# Side-chain substitutions in a minibinder against a DUF370 domain

The starting design was a 78-residue minibinder modelled against a DUF370 domain-containing protein from Bacillota.

Target sequence: MIVHIGDNISLLKKDILLMLDANTVSKSQDNKKFIENLIKNKSLVNKLDHNTKTYIIALDNSKKSQMAEYKRYKLYGSKISSSSILKRINTNGQDWGKVNG

Starting binder sequence: QNPPEVEKVAFPSEDEILVAQRVDGEVRLELETNGKVRPVSFEEADALVRKVMKKIGLDLPLSSFLPEDALEELRARQ

The binder's first strand paired with the target through backbone hydrogen bonds, from binder K8 to target D21 and from binder A10 to target M19. Its helix lay against target L17, L18 and Y73, and the following loop covered target F34. Binder I17, V19 and E32 met the target helix bearing L86, I89 and N90.

All structures and binding outcomes here came from computation, and none was measured. Each trial was compared with the parent, meaning the best design up to that point. Substitutions always refer to the binder.

## The first strand and the helix

Trial 1 combined E7L and I56Q. Strand residue E7 had only grazed target D21, N23 and T24, while helix residue I56 rested on target L17 and Y73. Predicted binding was greatly reduced. L7 remained peripheral and Q56 kept the same neighbours, but binder K8 lost its hydrogen bonds to target D21 and S83. A polar amide may have suited the hydrophobic L17/Y73 patch poorly, although the two substitutions were not separated.

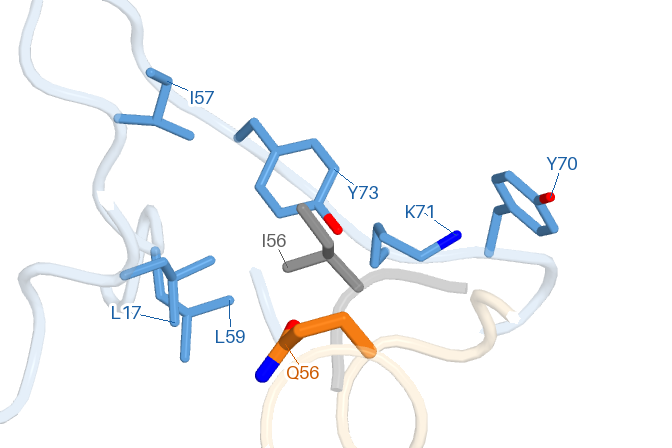
I56Q is shown near target L17, K71 and Y73, with the old side chain in gray, the new one in orange and target residues in blue. Dashes in these pictures mark polar contacts in a single prediction; the text follows the consensus of the predictions, so the two can differ.

Trial 2 made E7N alone, shortening and neutralizing the same lightly engaged glutamate. Predicted affinity was essentially unchanged. The binder moved, and N7 hydrogen-bonded to target T24 while binder K8 lost its bonds to target D21 and S83. These gains and losses may have offset each other.

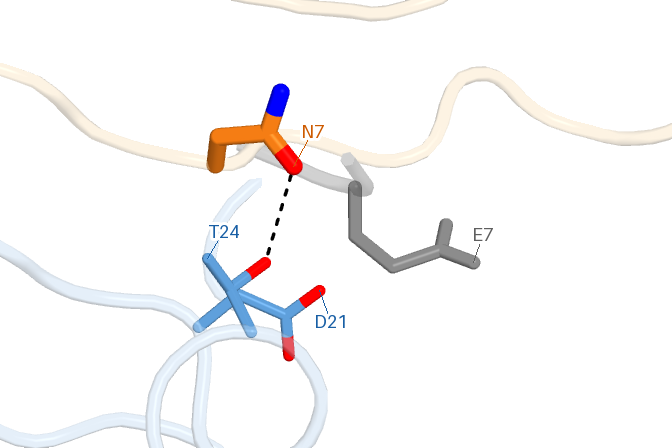
E7N is shown with target D21 and T24, the old binder superposed on the new pose.

In trial 3, V9A trimmed a strand valine that sat against target L20 and T24. Predicted affinity was lower. A9 made no lasting contact, and the binder adopted a different pose, suggesting that the valine's nonpolar bulk had helped seat the strand.

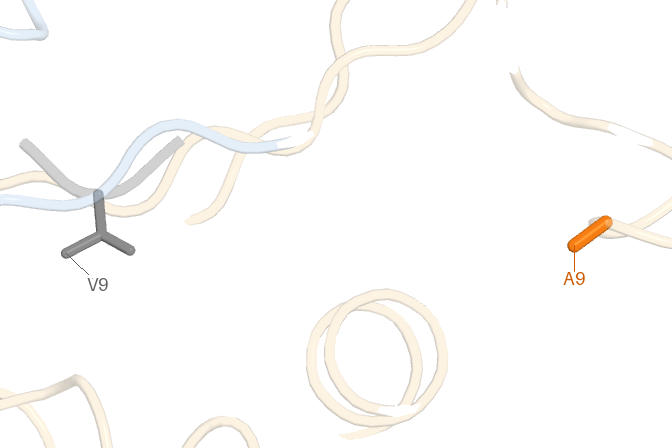
V9A is shown with the old binder superposed on the new pose and no target residue near enough to draw.

Trial 4 introduced V52A in the helix, where the valine touched target L17. Predicted binding improved, and this design became the parent. A52 had no persistent target contact, but binder V6 now met target N23 and formed backbone hydrogen bonds with target T24. The smaller residue may have let the binder settle differently, though the local contacts did not explain the gain.

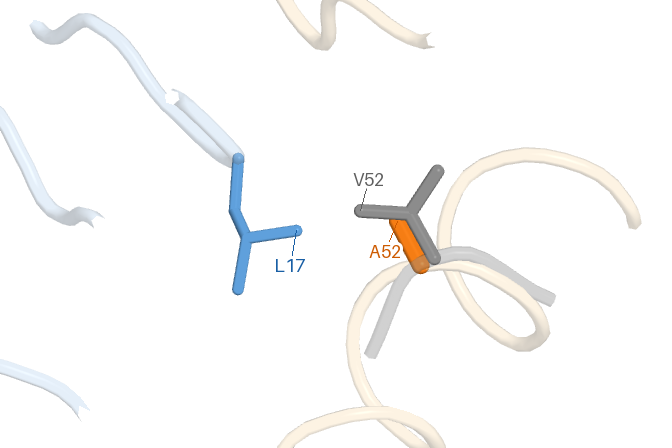
V52A is shown beside target L17.

Trial 5 tested E7Q. In the new parent, E7 formed a salt bridge with target K27 and a backbone hydrogen bond with target T24. Predicted affinity fell sharply. Q7 paired with the backbone of target D21, binder V6 moved to target S82 and S83, and binder E5 approached the like charge of target D21. Losing the salt bridge plausibly contributed, since the tolerated E7N had been made in a parent without one.

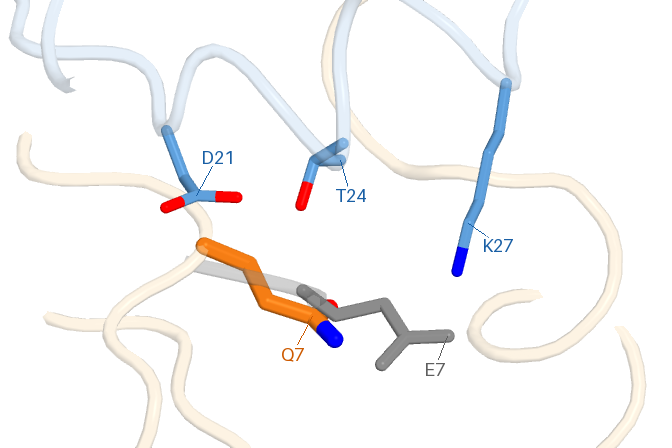
E7Q is shown with target D21, T24 and K27.

## The strand and the loop after the helix

Trial 6 paired E7Y with P67Y, replacing that glutamate and a loop proline that lay against target T24 and K27. Predicted binding was reduced. Y7 touched T24 and Y67 kept the proline's neighbours, but the binder was displaced and its V6 lost its hold on target N23 and T24. The missing charge, added bulk or loss of proline rigidity could each have been responsible.

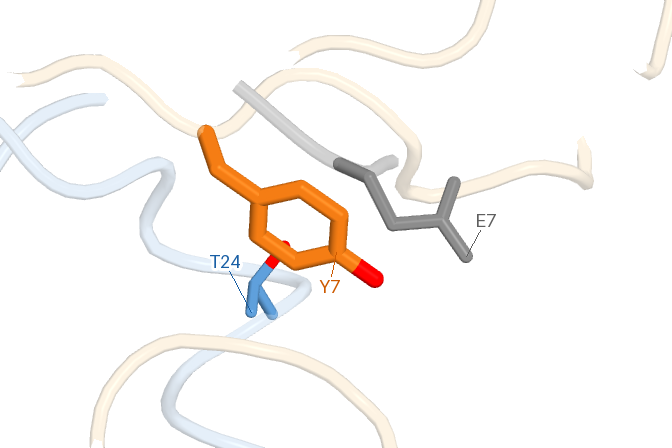
E7Y is shown beside target T24, the old binder superposed on the new pose.

Trial 7 made F65L in the loop, where the ring contacted target L18, N31 and F34 and the backbone hydrogen-bonded to N31. The model predicted lower affinity. Of these partners L65 retained only L18, and the strand slid so that binder E7 paired with target D21. In this parent, leucine apparently could not fill the space the ring had occupied.

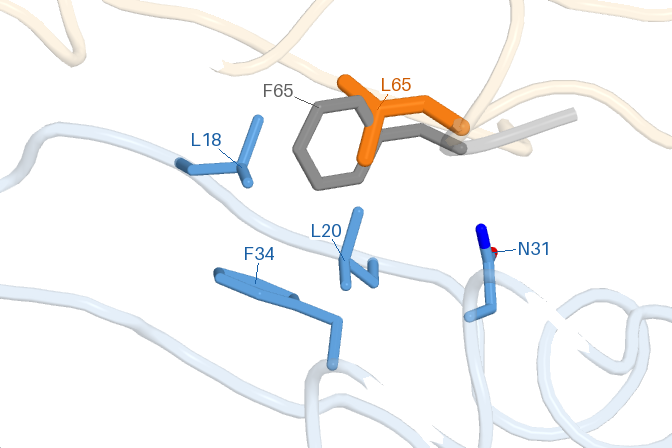
F65L is shown with target L18, L20, N31 and F34.

## The hydrophobic faces around target L86 and F34

In trial 8, V19R replaced a second-strand valine that rested on target L86. A large drop in predicted binding followed. R19 still reached L86, but the binder repositioned and its V6 lost contacts with target N23, T24 and K27. A long, charged side chain was probably hard to accommodate against this leucine.

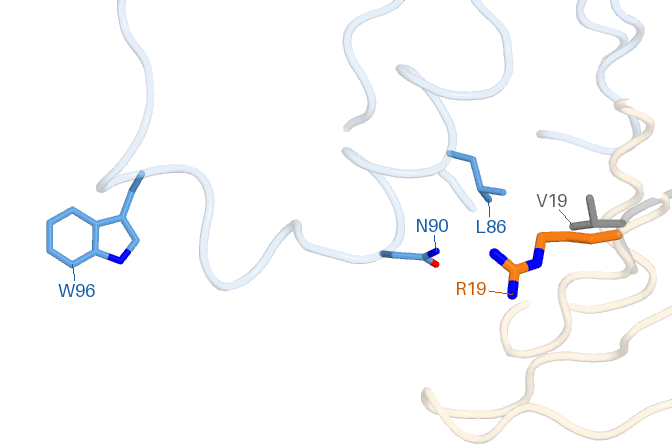
V19R is shown with target L86, N90 and W96.

Trial 9 introduced L58F just beyond the binder's helix, where the leucine touched target F34. Predicted affinity was higher, and L58F joined V52A in the parent. F58 kept F34 and also reached target L38 and Y73. The ring likely filled this hydrophobic, partly aromatic surface more completely, outweighing small losses at binder V6 and K8.

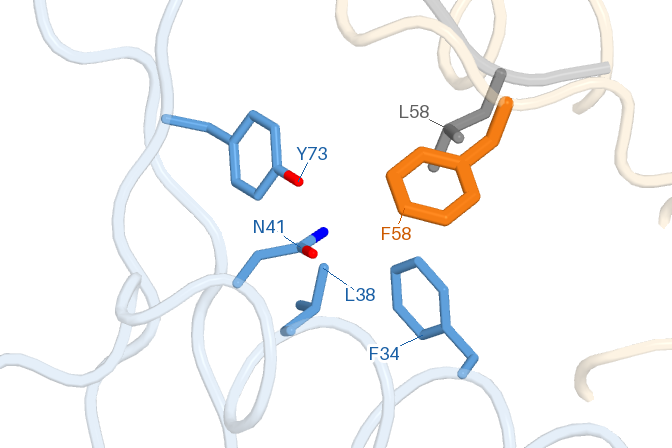
L58F is shown with target F34, L38 and Y73.

## The strand pairing and the F34 patch

Trial 10 repeated E7Q on the updated parent, whose E7 still formed a salt bridge with target K27. Predicted binding was again greatly reduced. Q7 paired with target D21 and touched S82, while binder V9 paired with target M19, moving the strand register by one residue. This supported the inference that the salt bridge helped hold the parent's arrangement.

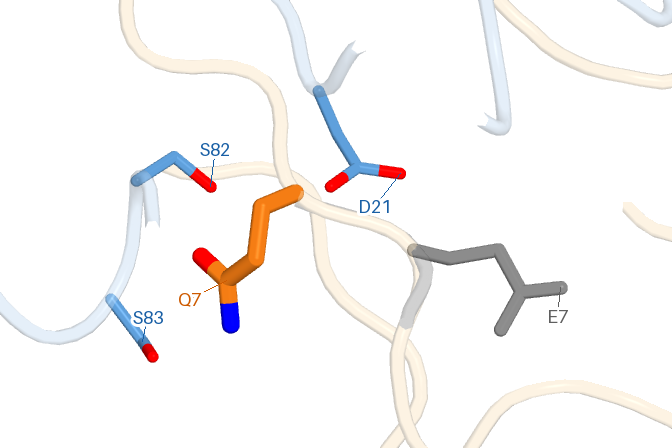
E7Q is shown with target D21, S82 and S83, the old binder superposed on the new pose.

Trial 11 enlarged the ring spanning target F34, L38 and Y73, through F58W. Predicted affinity was much lower. W58 touched target F34 and N37 but lost L38 and Y73, and binder K8 lost its pairing with target D21. The indole was probably too large to sit where phenylalanine had.

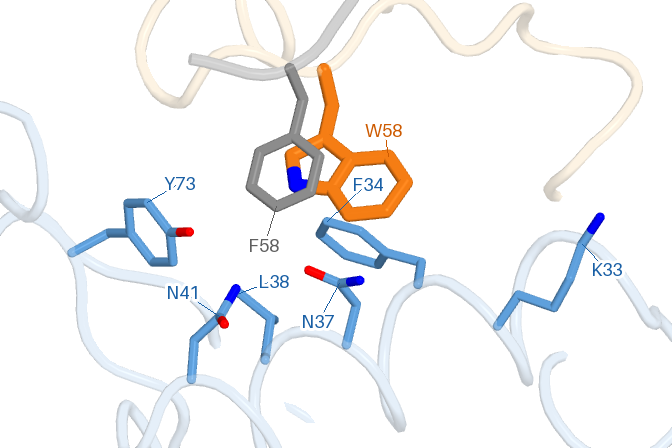
F58W is shown with target F34, N37, L38 and Y73.

Trial 12 made A10V at a strand position that touched target M19 and paired with its backbone. The substitution sharply reduced predicted binding. V10 contacted target L18 instead, and the pairings of binder position 10 with target M19 and binder K8 with target D21 both disappeared. The original register seemingly left little room for a branched side chain here.

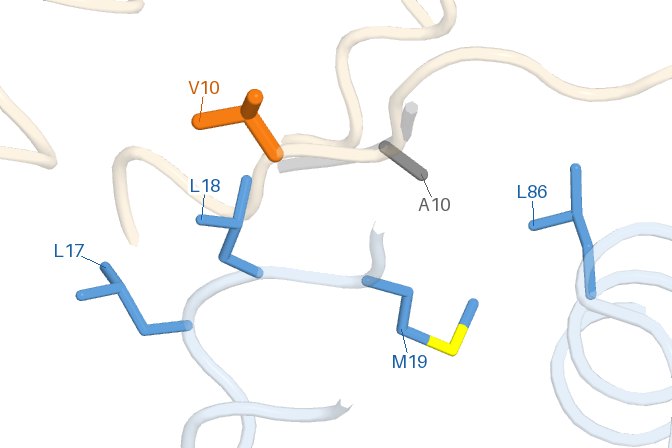
A10V is shown with target L18, M19 and L86.

Trial 13 combined K8M and F65L. K8 had lain against target M19, S82 and S83, with backbone hydrogen bonds to D21 and T24; F65 had touched target L18 and F34 and bonded to N31. Predicted binding improved, and both substitutions were carried into the parent.

M8 and L65 now both contacted target L18 and L20, and L65 kept the backbone bond to target N31. The strand changed register, with binder E7, V9 and F11 pairing with target D21, M19 and L17, respectively. Methionine and leucine may have formed a shared hydrophobic cluster that suited this arrangement. F65L alone had been unfavorable in an earlier parent, and K8M was not tested alone, so the gain could be assigned only to the pair.

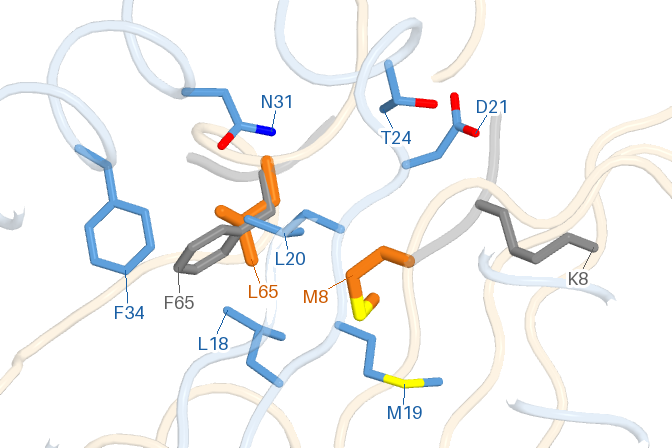
K8M and F65L are shown with target L18, L20, N31 and F34.

## The pocket between target M19 and I89

Trial 14 added a hydroxyl through F11Y. In this parent, F11 sat among target K13, I16, L17, M19 and I89 and paired with the L17 backbone. Predicted affinity declined. Y11 kept the backbone bond but lost M19 and I89, suggesting that the polar tip fitted poorly into the nonpolar end of the pocket.

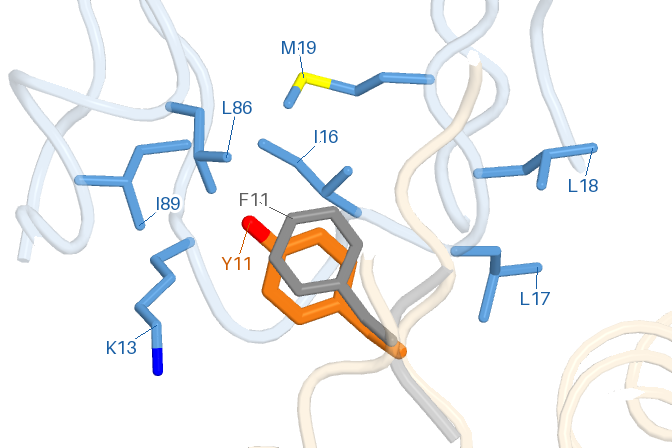
F11Y is shown with target K13, I16, L17, M19 and I89.

## The edges of the interface

Trial 15 made E32N in the third strand, where the glutamate hydrogen-bonded to target N90. Predicted binding was about the same. The shorter N32 only brushed N90, implying that the bond had contributed little.

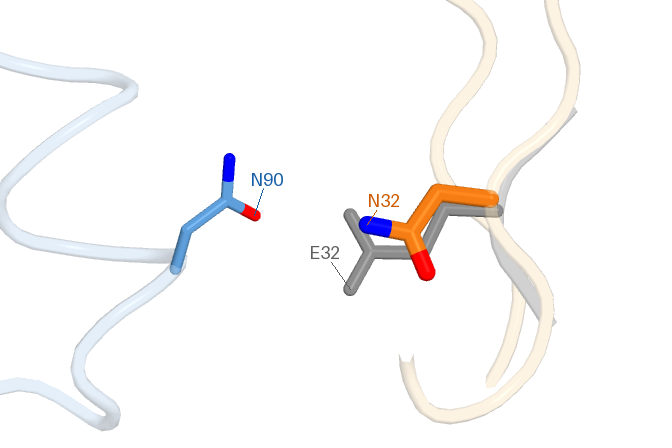
E32N is shown beside target N90.

Trial 16 replaced the same hydrogen-bonding glutamate with a nonpolar residue, E32V. There was no appreciable change in predicted affinity. V32 had no sustained target contact, consistent with an edge position where water could substitute for the lost partner.

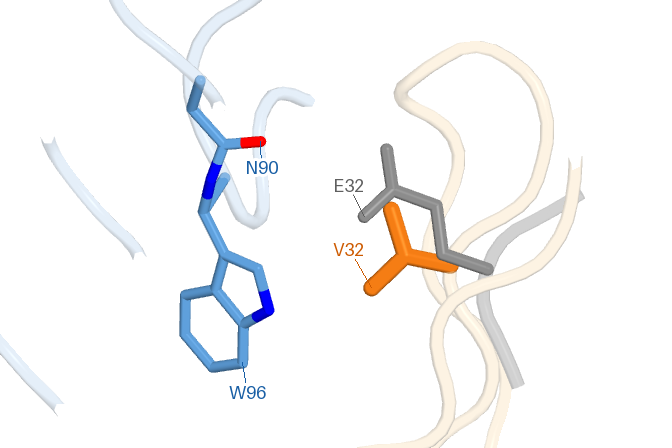
E32V is shown with target N90 and W96.

Trial 17 combined K55L and I56L at the end of the helix. K55 had formed a backbone hydrogen bond with target K71, and I56 had touched target L17, K71 and Y73. Predicted binding was essentially unchanged. L55 kept the bond and leaned against K71, and L56 retained the isoleucine's partners, although binder M53 lost target F34 and binder S64 lost target D30. The pair was probably tolerated because it preserved both the backbone bond and the hydrophobic cover.

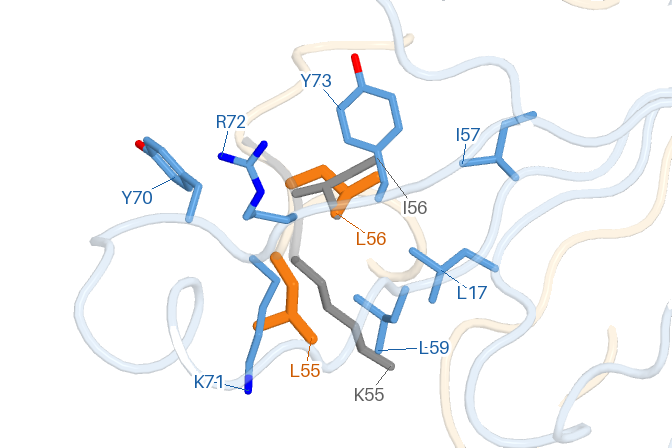
K55L and I56L are shown with target L17, K71 and Y73.

Trial 18 tested E14Q at a loop residue with a backbone hydrogen bond to target K13. Predicted affinity stayed level. Q14 kept that bond and touched target K14, while binder V6 lost a bond to target S82. The negative charge appeared dispensable despite the nearby lysines.

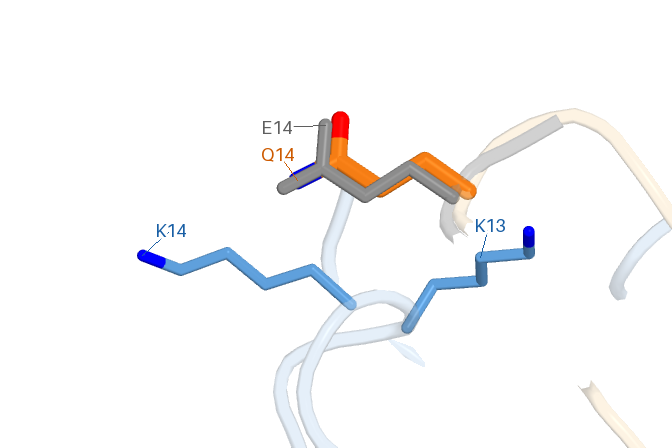
E14Q is shown with target K13 and K14.

## The interface as a whole

The best design came from trial 13 and carried K8M, V52A, L58F and F65L. Its predicted binding was greatly improved over the start, and its interface was modelled with confidence.

Best binder sequence: QNPPEVEMVAFPSEDEILVAQRVDGEVRLELETNGKVRPVSFEEADALVRKAMKKIGFDLPLSSLLPEDALEELRARQ

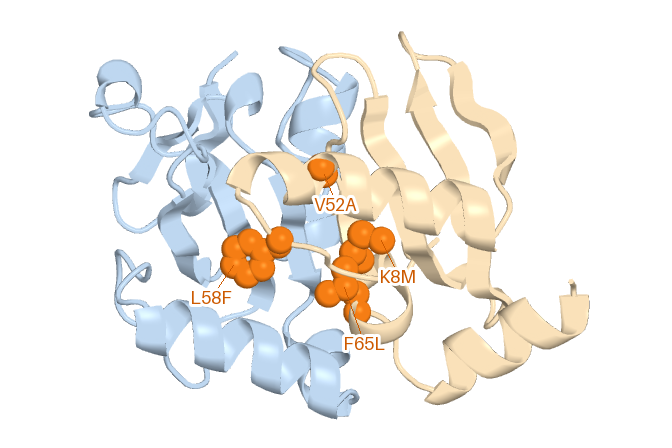
The final complex is shown with the target in pale blue, the binder in pale orange and side chains that differ from the start as orange spheres.

The predictions favored a binder strand paired with target L17, M19 and D21 and flanked by closely fitted nonpolar side chains. At the binder's hydrophobic positions, they favored M8 together with L65 over target L18 and L20, F11 between target M19 and I89, and F58 across target F34, L38 and Y73. They also favored keeping valine at binder positions 9 and 19, both against target L86 in the best design, with alanine at 10 and 52. Isoleucine or leucine at binder position 56 covered target L17 and Y73, and no replacement bettered glutamate at binder position 7. Binder positions 14, 32 and 55 tolerated the changes tried.

The predictions disfavored polar or charged groups on hydrophobic surfaces (F11Y, V19R and possibly I56Q), excess bulk (F58W, A10V), trimming binder V9, and removing the binder E7 charge while it engaged target K27. Because the strand could change register, these preferences depended on the parent, as the differing outcomes with F65L showed.